User: Which surface does this nanobody cover on its target, a bacterial DUF2442 domain-containing protein?

Target sequence: MGILAAAADERVADVRFDEDRLIVDLMDGRTIAVPLAWYPRLFEATPAQRAHWEKIGAGYGIHWPDIDEDLSTEGLLRGAPAPRVKAA

Starting nanobody: QVQLVESGGGLAQAGGSLRLSCAASGRTSSLKAMAWFRQPPGKEREFVAAGLTSRPTTYYADSVKGRFTISRDNAKNTVYLQMNSLKPEDTAVYYCAAGDRRAMADEDDVDYWGQGTQVTVSS

Predicted starting complex, target first:
């Protein structure tokens, strides 16, 4: 039996970093990786500051108290602006 | 201490709209987040939406994204929940919540609760 995918669940399960990326695991099994350079406060933070995060907004957000940074999982998933619909 | 008072509940038809308000009073300068929770009949209370007091960041439960909008008026220490495209499953007692911490990860992070306002959506 393969892994049965749950319905979408965009709440944070874990937050990790590699050398140049922020990596967020979601409760539904997806993983989002974004460049740290997109988030200057995280980019300039120490490893200890990056590791000191907490869930906010019922798990739909991440807060880093030491650097006063807040991200939402919705914002991470949308990374780029939503596609524009050309005016009629 | 902080007191929260909800208003704006009532009856709506499916597809309709309601706007809830929650006014905060007392030592409100310490509040970091305000939120809405709801308790459907016979179910556990669940998160709906939250907003931070210091920035425009908002969070929504998956079930309400695109239909509900939380907003805040800092001058009035009031948070609003605009509920559009209402469904019968939105029927619940809606609670305003606030905290001195941004976490609001679940009910255990809530420092202050309102008394609740009933929203009933008929099909």
């Amino acid at each position: 039996m393969g892994i049965l995918a749950a319905a979408a669940d965009e709440r944070v399960a874990d937050v990790r970093f590699d050398e140049d990326r922020l990596i967020v695991d979601l409760m539904d099994g997806r993983t989002i990786a974004v460049p740290l350079a997109w988030y200057p406060r995280l980019f300039e933070a120490t490893p200890a500051q990056r590791a000191h995060w907490e869930k906010i907004g019922a798990g739909y957000g991440i807060h880093w108290p030491d650097i006063d940074e807040d991200l939402s999982t919705e914002g991470l998933l949308r990374g780029a602006p939503a596609p524009r619909v050309k005016a009629a | 201490q902080v007191q929260l008072v909800e208003s704006g509940g009532g009856l709506a038809q499916a597809g309709g709209s309601l706007r809830l308000s929650c006014a905060a009073s007392g030592r409100t300068s310490s509040l970091k987040a305000m939120a809405w929770f709801r308790q459907p009949p016979g179910k556990e209370r669940e998160f709906v939406a939250a907003g931070l007091t210091s920035r425009p960041t908002t969070y929504y439960a998956d079930s309400v994204k695109g239909r509900f909008t939380i907003s805040r008026d800092n001058a009035k220490n009031t948070v609003y929940l605009q509920m559009n495209s209402l469904k019968p499953e939105d029927t619940a007692v809606y609670y305003c919540a606030a905290g001195d911490r941004r976490a609001m990860a679940d009910e255990d992070d809530v420092d202050y609760w309102g008394q609740g306002t009933q929203v009933t959506v008929s099909s």

Expert: It covers the target's strand and loop from K55 to H63, the strand from D68 to S72, and a nearby loop bearing D9 and E10. Numbering runs sequentially along each chain, without an antibody scheme. All structures here are modeled, so every effect on binding is a prediction and none is a measurement.

User: What happens to binding in the binder's A105W variant?

Expert: It likely goes down. A105, in CDR3, rests against the target's K55, whereas tryptophan leaves the binder without a reliably modeled placement. The large ring may be hard to accommodate there. The starting design remains the running best.

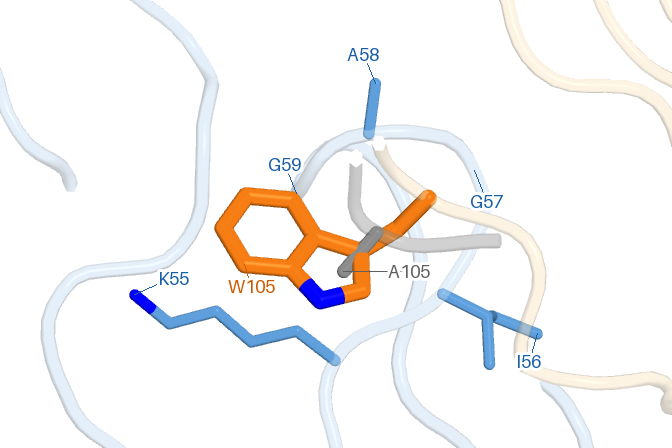
A105W near target residues K55 to G59, with the old side chain gray, the new one orange and the target's residues blue. In every panel, a dashed line is a polar contact in that particular model; some don't hold up in repeat predictions, and the text doesn't count them.

User: Does the R55K variant bind the target less or more avidly than the running best?

Expert: More avidly, by prediction, so the mutation is carried forward. The binder's R55, in CDR2, forms salt bridges with the target's D68 and D70 and a hydrogen bond to the D68 backbone. Lysine keeps these and also lies against D70. Both sit near the target's positive R41, so the gain may come from a closer fit of the slimmer side chain.

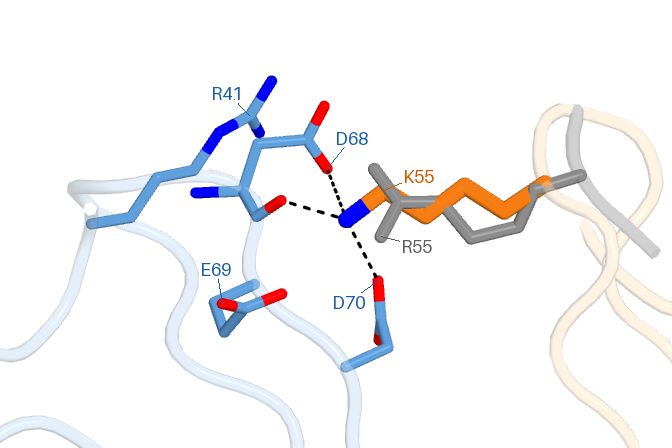
R55K with target residues R41, D68, E69 and D70.

User: What happens to affinity when L52E is introduced into the binder?

Expert: Predicted affinity falls, so leucine stays. L52, in CDR2, leans on the target's D70. Glutamate replaces that contact with a negative charge close to another, which probably repels. Elsewhere, the binder's K65 loses its close packing with the target's E10.

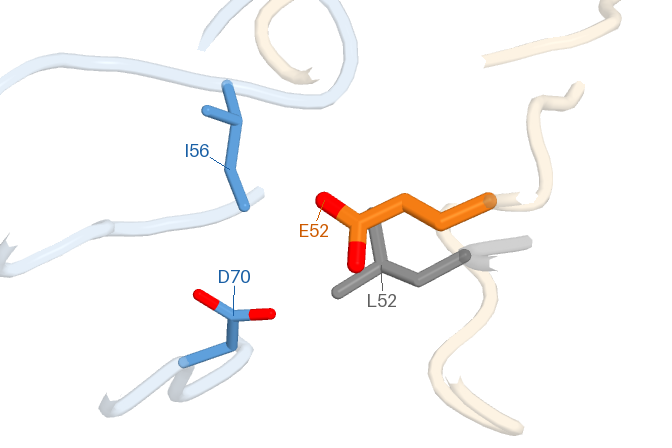
L52E with target residues I56 and D70.

User: What does Y59Q do to binding?

Expert: It likely weakens it. The binder's Y59, in CDR2, spreads across the target's I56, G57, Y60, G61 and S72. With glutamine, no dependable binding arrangement emerges. Glycines leave the backbone exposed, and a flat ring plausibly covers such a surface better than a flexible amide does. Tyrosine is retained.

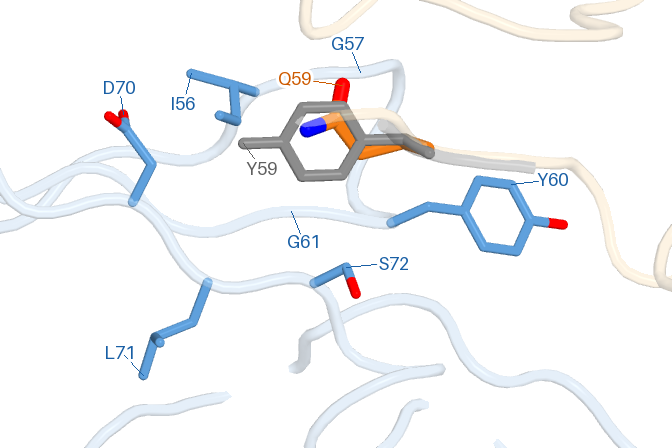
Y59Q with target residues I56, G57, Y60, G61 and D70 to S72.

User: Does the Y59R variant bind less or more avidly?

Expert: Far less avidly, the prediction says, and it is set aside. The complex is again too uncertain to read new contacts from. Arginine has length and a flat tip, but it would put a charge on the uncharged patch that tyrosine covers, which may add to the cost of losing the ring.

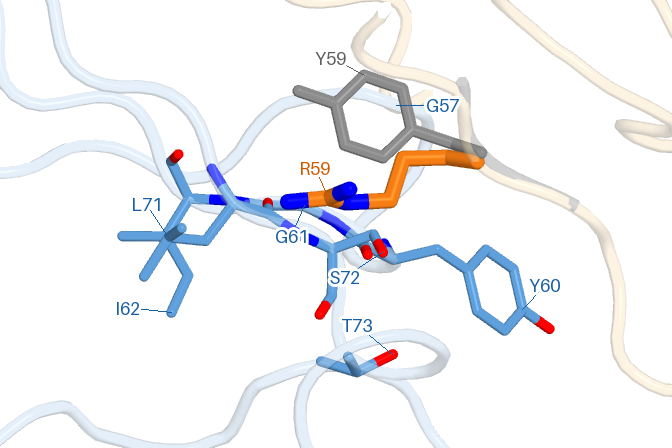
Y59R, laid onto the earlier design's pose, with target residues G57, Y60 to I62 and L71 to T73.

User: What happens to affinity with A105N?

Expert: Predicted affinity rises, and this variant becomes the running best. In the R55K design, the binder's A105 only grazes the target's A58. Asparagine hydrogen-bonds to the backbone of target residues K55, G57, A58 and G59 while nestling against I56 and A58. Its short amide can both donate and accept hydrogen bonds, which seems well suited to this loop. The binder's D62 also gains contact with the target's D9.

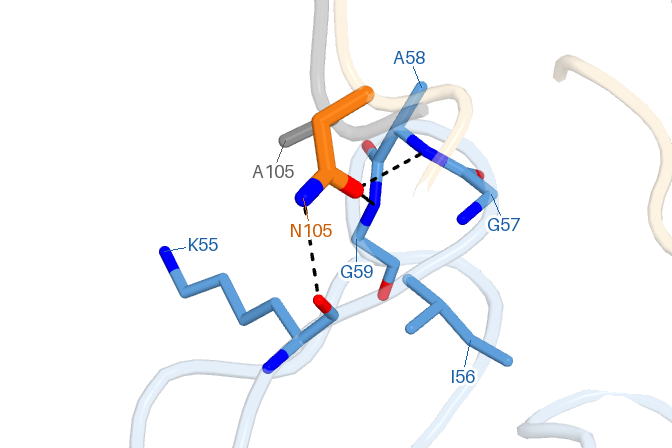
A105N with target residues K55 to G59.

User: How does binding change in the Y59A variant?

Expert: It likely drops sharply, so the running best stands. A methyl group cannot span the target surface from I56 to S72 as the binder's tyrosine does, and the models give no trustworthy complex. Since alanine adds neither bulk nor charge, the missing tyrosine side chain is the probable cause.

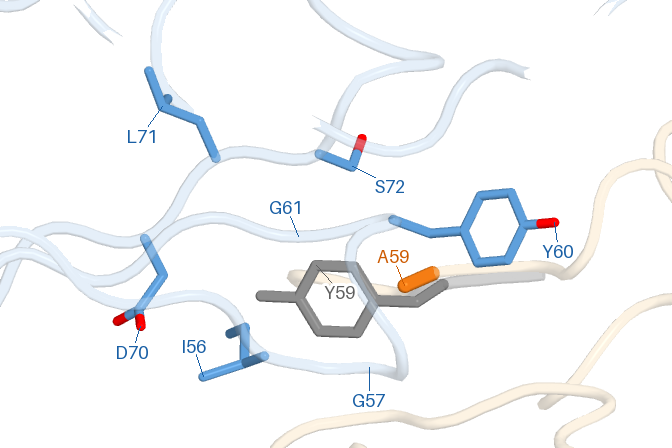
Y59A with target residues I56, G57, Y60, G61 and D70 to S72.

User: Is the N105Y variant a less or more avid binder?

Expert: Less avid, as modeled, so asparagine stays. Tyrosine touches the target's I56 and G57 but makes none of asparagine's hydrogen bonds to the backbone. Its neighbors suffer too: the binder's R102 loses its hydrogen bond to the target's H63, and A103 and M104 lose their backbone pairing with the target's G57 and A58. The ring appears to push CDR3 out of position.

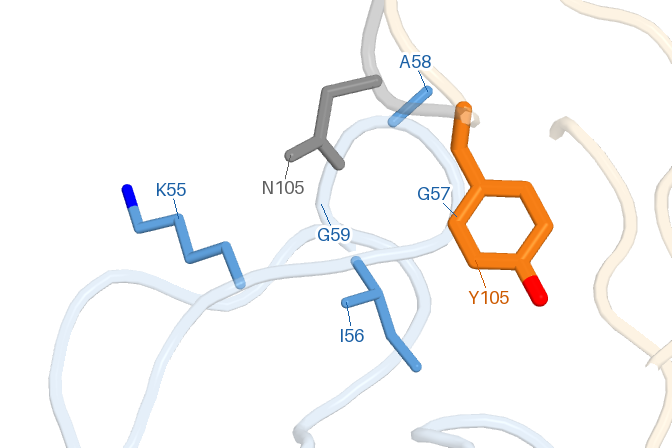
N105Y with target residues K55 to G59.

User: What happens to affinity when A103V is introduced?

Expert: Predicted affinity holds about steady. The binder's A103, in CDR3, makes a backbone-to-backbone hydrogen bond with the target's G57. Valine lacks that bond and merely brushes the target's E54, K55 and I56. Meanwhile, the binder's N105 gains a hydrogen bond to the I56 backbone, and its D62 loses contact with the target's D9. These changes may roughly cancel, and the running best keeps alanine.

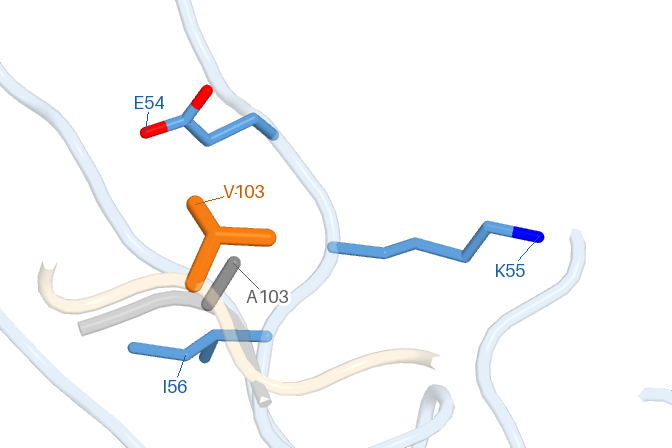
A103V with target residues E54, K55 and I56.

User: What happens to binding in the R102Y variant?

Expert: It likely goes down, and the mutation is dropped. The binder's R102, in CDR3, touches the target's I56 and H63, hydrogen-bonds to H63, and forms salt bridges with D68 and D70. Tyrosine keeps only the packing against H63, and the binder's D62 slips from the target's D9. Removing a positive charge beside the aspartates is probably the main cost.

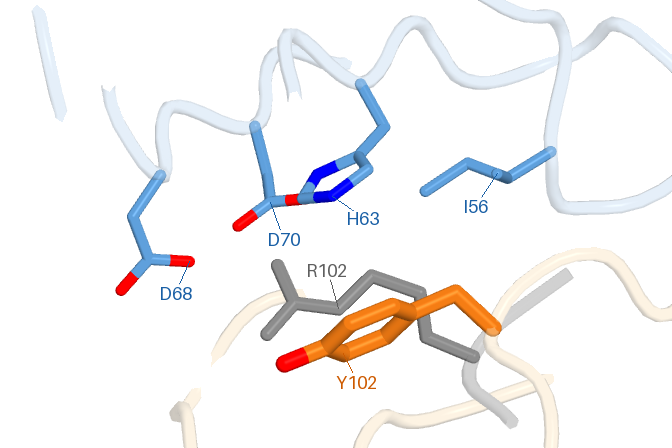
R102Y with target residues I56, H63, D68 and D70.

User: Does the R102K variant bind less or more avidly than the running best?

Expert: More avidly, according to the prediction, and it takes over as the running best. Lysine preserves the salt bridges to the target's D68 and D70 and lies along H63 and D70, while giving up the I56 contact and the hydrogen bond to H63. Taken with the tyrosine result, this suggests that the charge matters more than that bond. The contacts do not fully explain lysine's advantage over arginine.

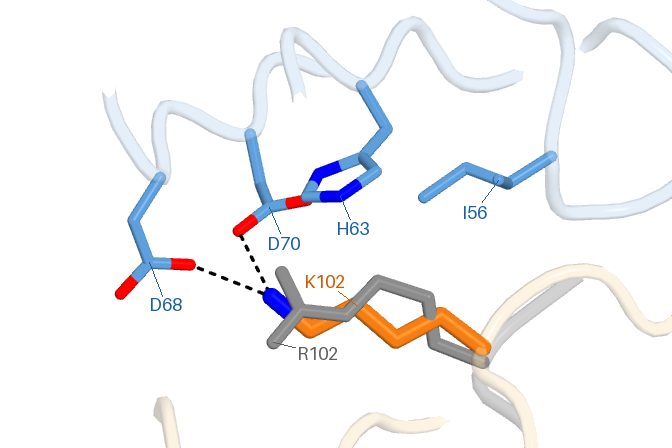
R102K with target residues I56, H63, D68 and D70.

User: What does A33I do to affinity?

Expert: Predicted affinity rises, so isoleucine is carried forward. The binder's A33, in CDR1, has no consistent contact with the target. Isoleucine reaches the target's I56, plausibly burying one hydrophobic side chain against another. The binder's K102 now touches I56 too and N105 hydrogen-bonds to its backbone, although the binder's K65 loses contact with the target's Y60.

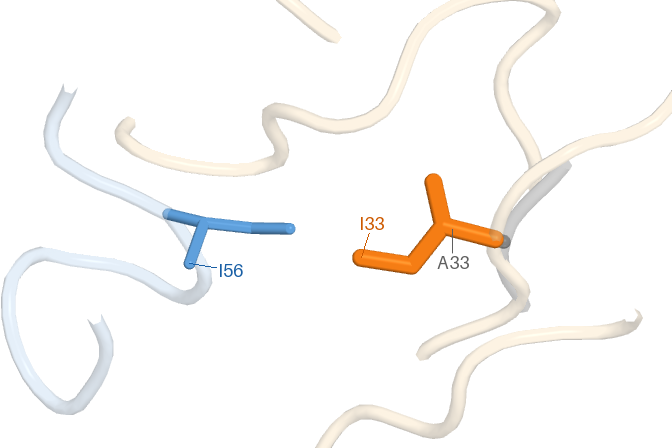
A33I with target residue I56.

User: Which way does binding go in the N105T variant?

Expert: It likely goes down. In the running best, the binder's N105 hydrogen-bonds to the backbone of the target's K55, I56, A58 and G59. Threonine just rests against K55, perhaps because its hydroxyl cannot reach as far as the amide. CDR3 also shifts: A103 trades its bond to the target's G57 for contact with E54, and M104 pairs with the backbone of the target's K55 and G57. Asparagine is kept.

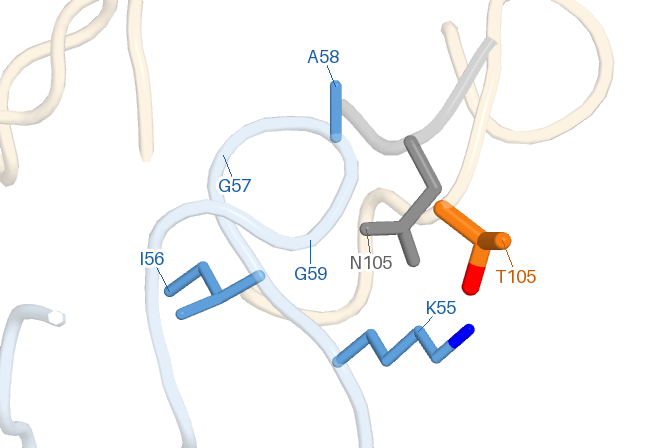
N105T with target residues K55 to G59.

User: Does N105L make the binder less or more avid?

Expert: Less avid, by prediction, leaving the running best unchanged. Leucine resembles asparagine in size and branching, and it still touches the target's K55 and A58, but its side chain cannot form hydrogen bonds. With no changes seen elsewhere, this points to the amide's bonds to the target backbone as asparagine's main contribution.

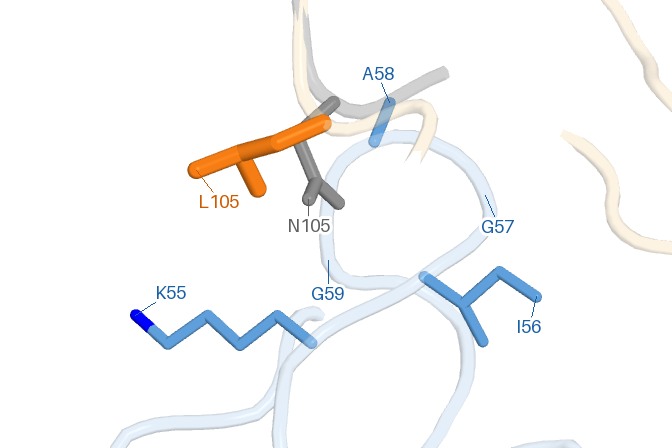
N105L with target residues K55 to G59.

User: What happens to affinity when Y59G is introduced?

Expert: Predicted affinity falls steeply, so tyrosine remains. Glycine leaves no side chain to cover the target's I56, G57, Y60, G61 and S72, and it may also loosen the binder's backbone. As with the other replacements here, the binder's placement becomes uncertain.

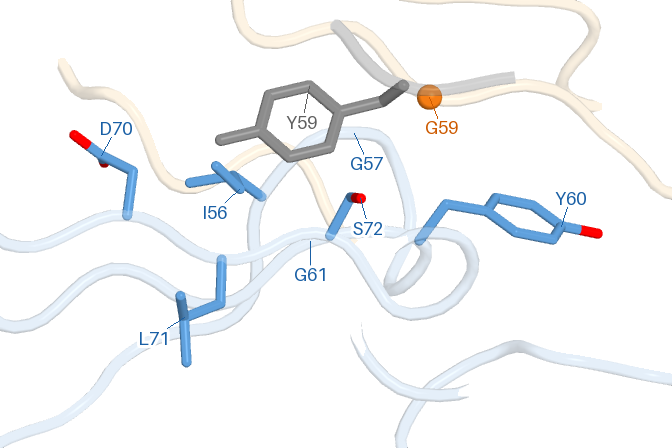
Y59G with target residues I56, G57, Y60, G61 and D70 to S72.

User: What happens to binding in the T57Y variant?

Expert: It likely goes down a long way, and threonine stays. The binder's T57, in CDR2, has only a glancing contact with the target's D70. Tyrosine presses against D70, while the binder's I33 loses its contact with the target's I56. The ring may nudge the binder out of its seat, though these changes hardly account for so large a drop.

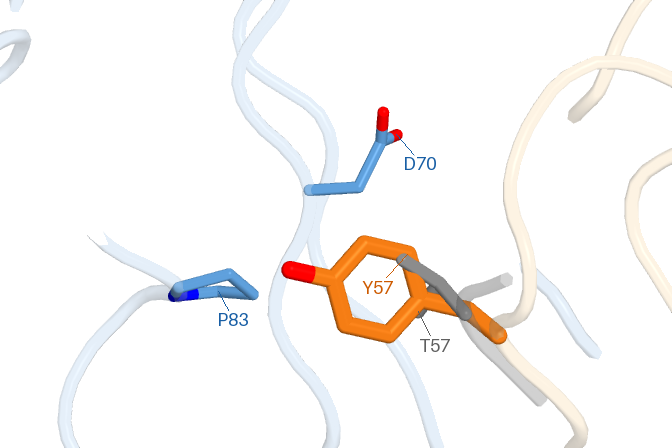
T57Y with target residues D70 and P83.

User: Which design is best overall?

Expert: The one carrying A33I, R55K, R102K and A105N. It is predicted to bind far better than the starting nanobody, and its interface is modeled with confidence.

Final nanobody: QVQLVESGGGLAQAGGSLRLSCAASGRTSSLKIMAWFRQPPGKEREFVAAGLTSKPTTYYADSVKGRFTISRDNAKNTVYLQMNSLKPEDTAVYYCAAGDRKAMNDEDDVDYWGQGTQVTVSS

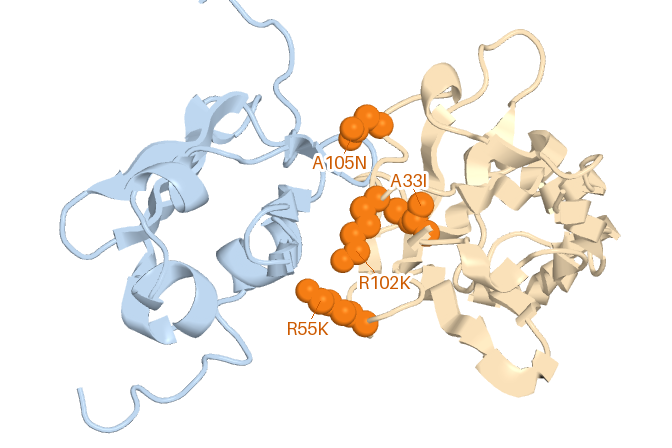
The whole final complex, with the target pale blue, the binder pale orange and the side chains that differ from the start as orange spheres.

User: What does this target want from a binder?

Expert: Around the target's K55 to G61, the predictions favor tyrosine at binder position 59 to cover the glycine-rich surface, asparagine at 105 to bond with the exposed backbone, and a hydrophobic isoleucine at 33 to meet I56. At the target's D68 and D70, they favor positive charges at binder positions 55 and 102, with lysine ahead of arginine at both.

The binder's framework also contributes, with F47, A61 and D62 around the target's Y60 and K65 paired with its E10, although no variant tests these positions. Binder position 103 appears to accept either alanine or valine.

The predictions argue against replacing the binder's Y59, putting an acid at 52 beside the target's D70, or removing the charge at 102. They also disfavor a bulky ring at 57 or 105, and side chains at 105 that cannot hydrogen-bond to the target's backbone as asparagine does.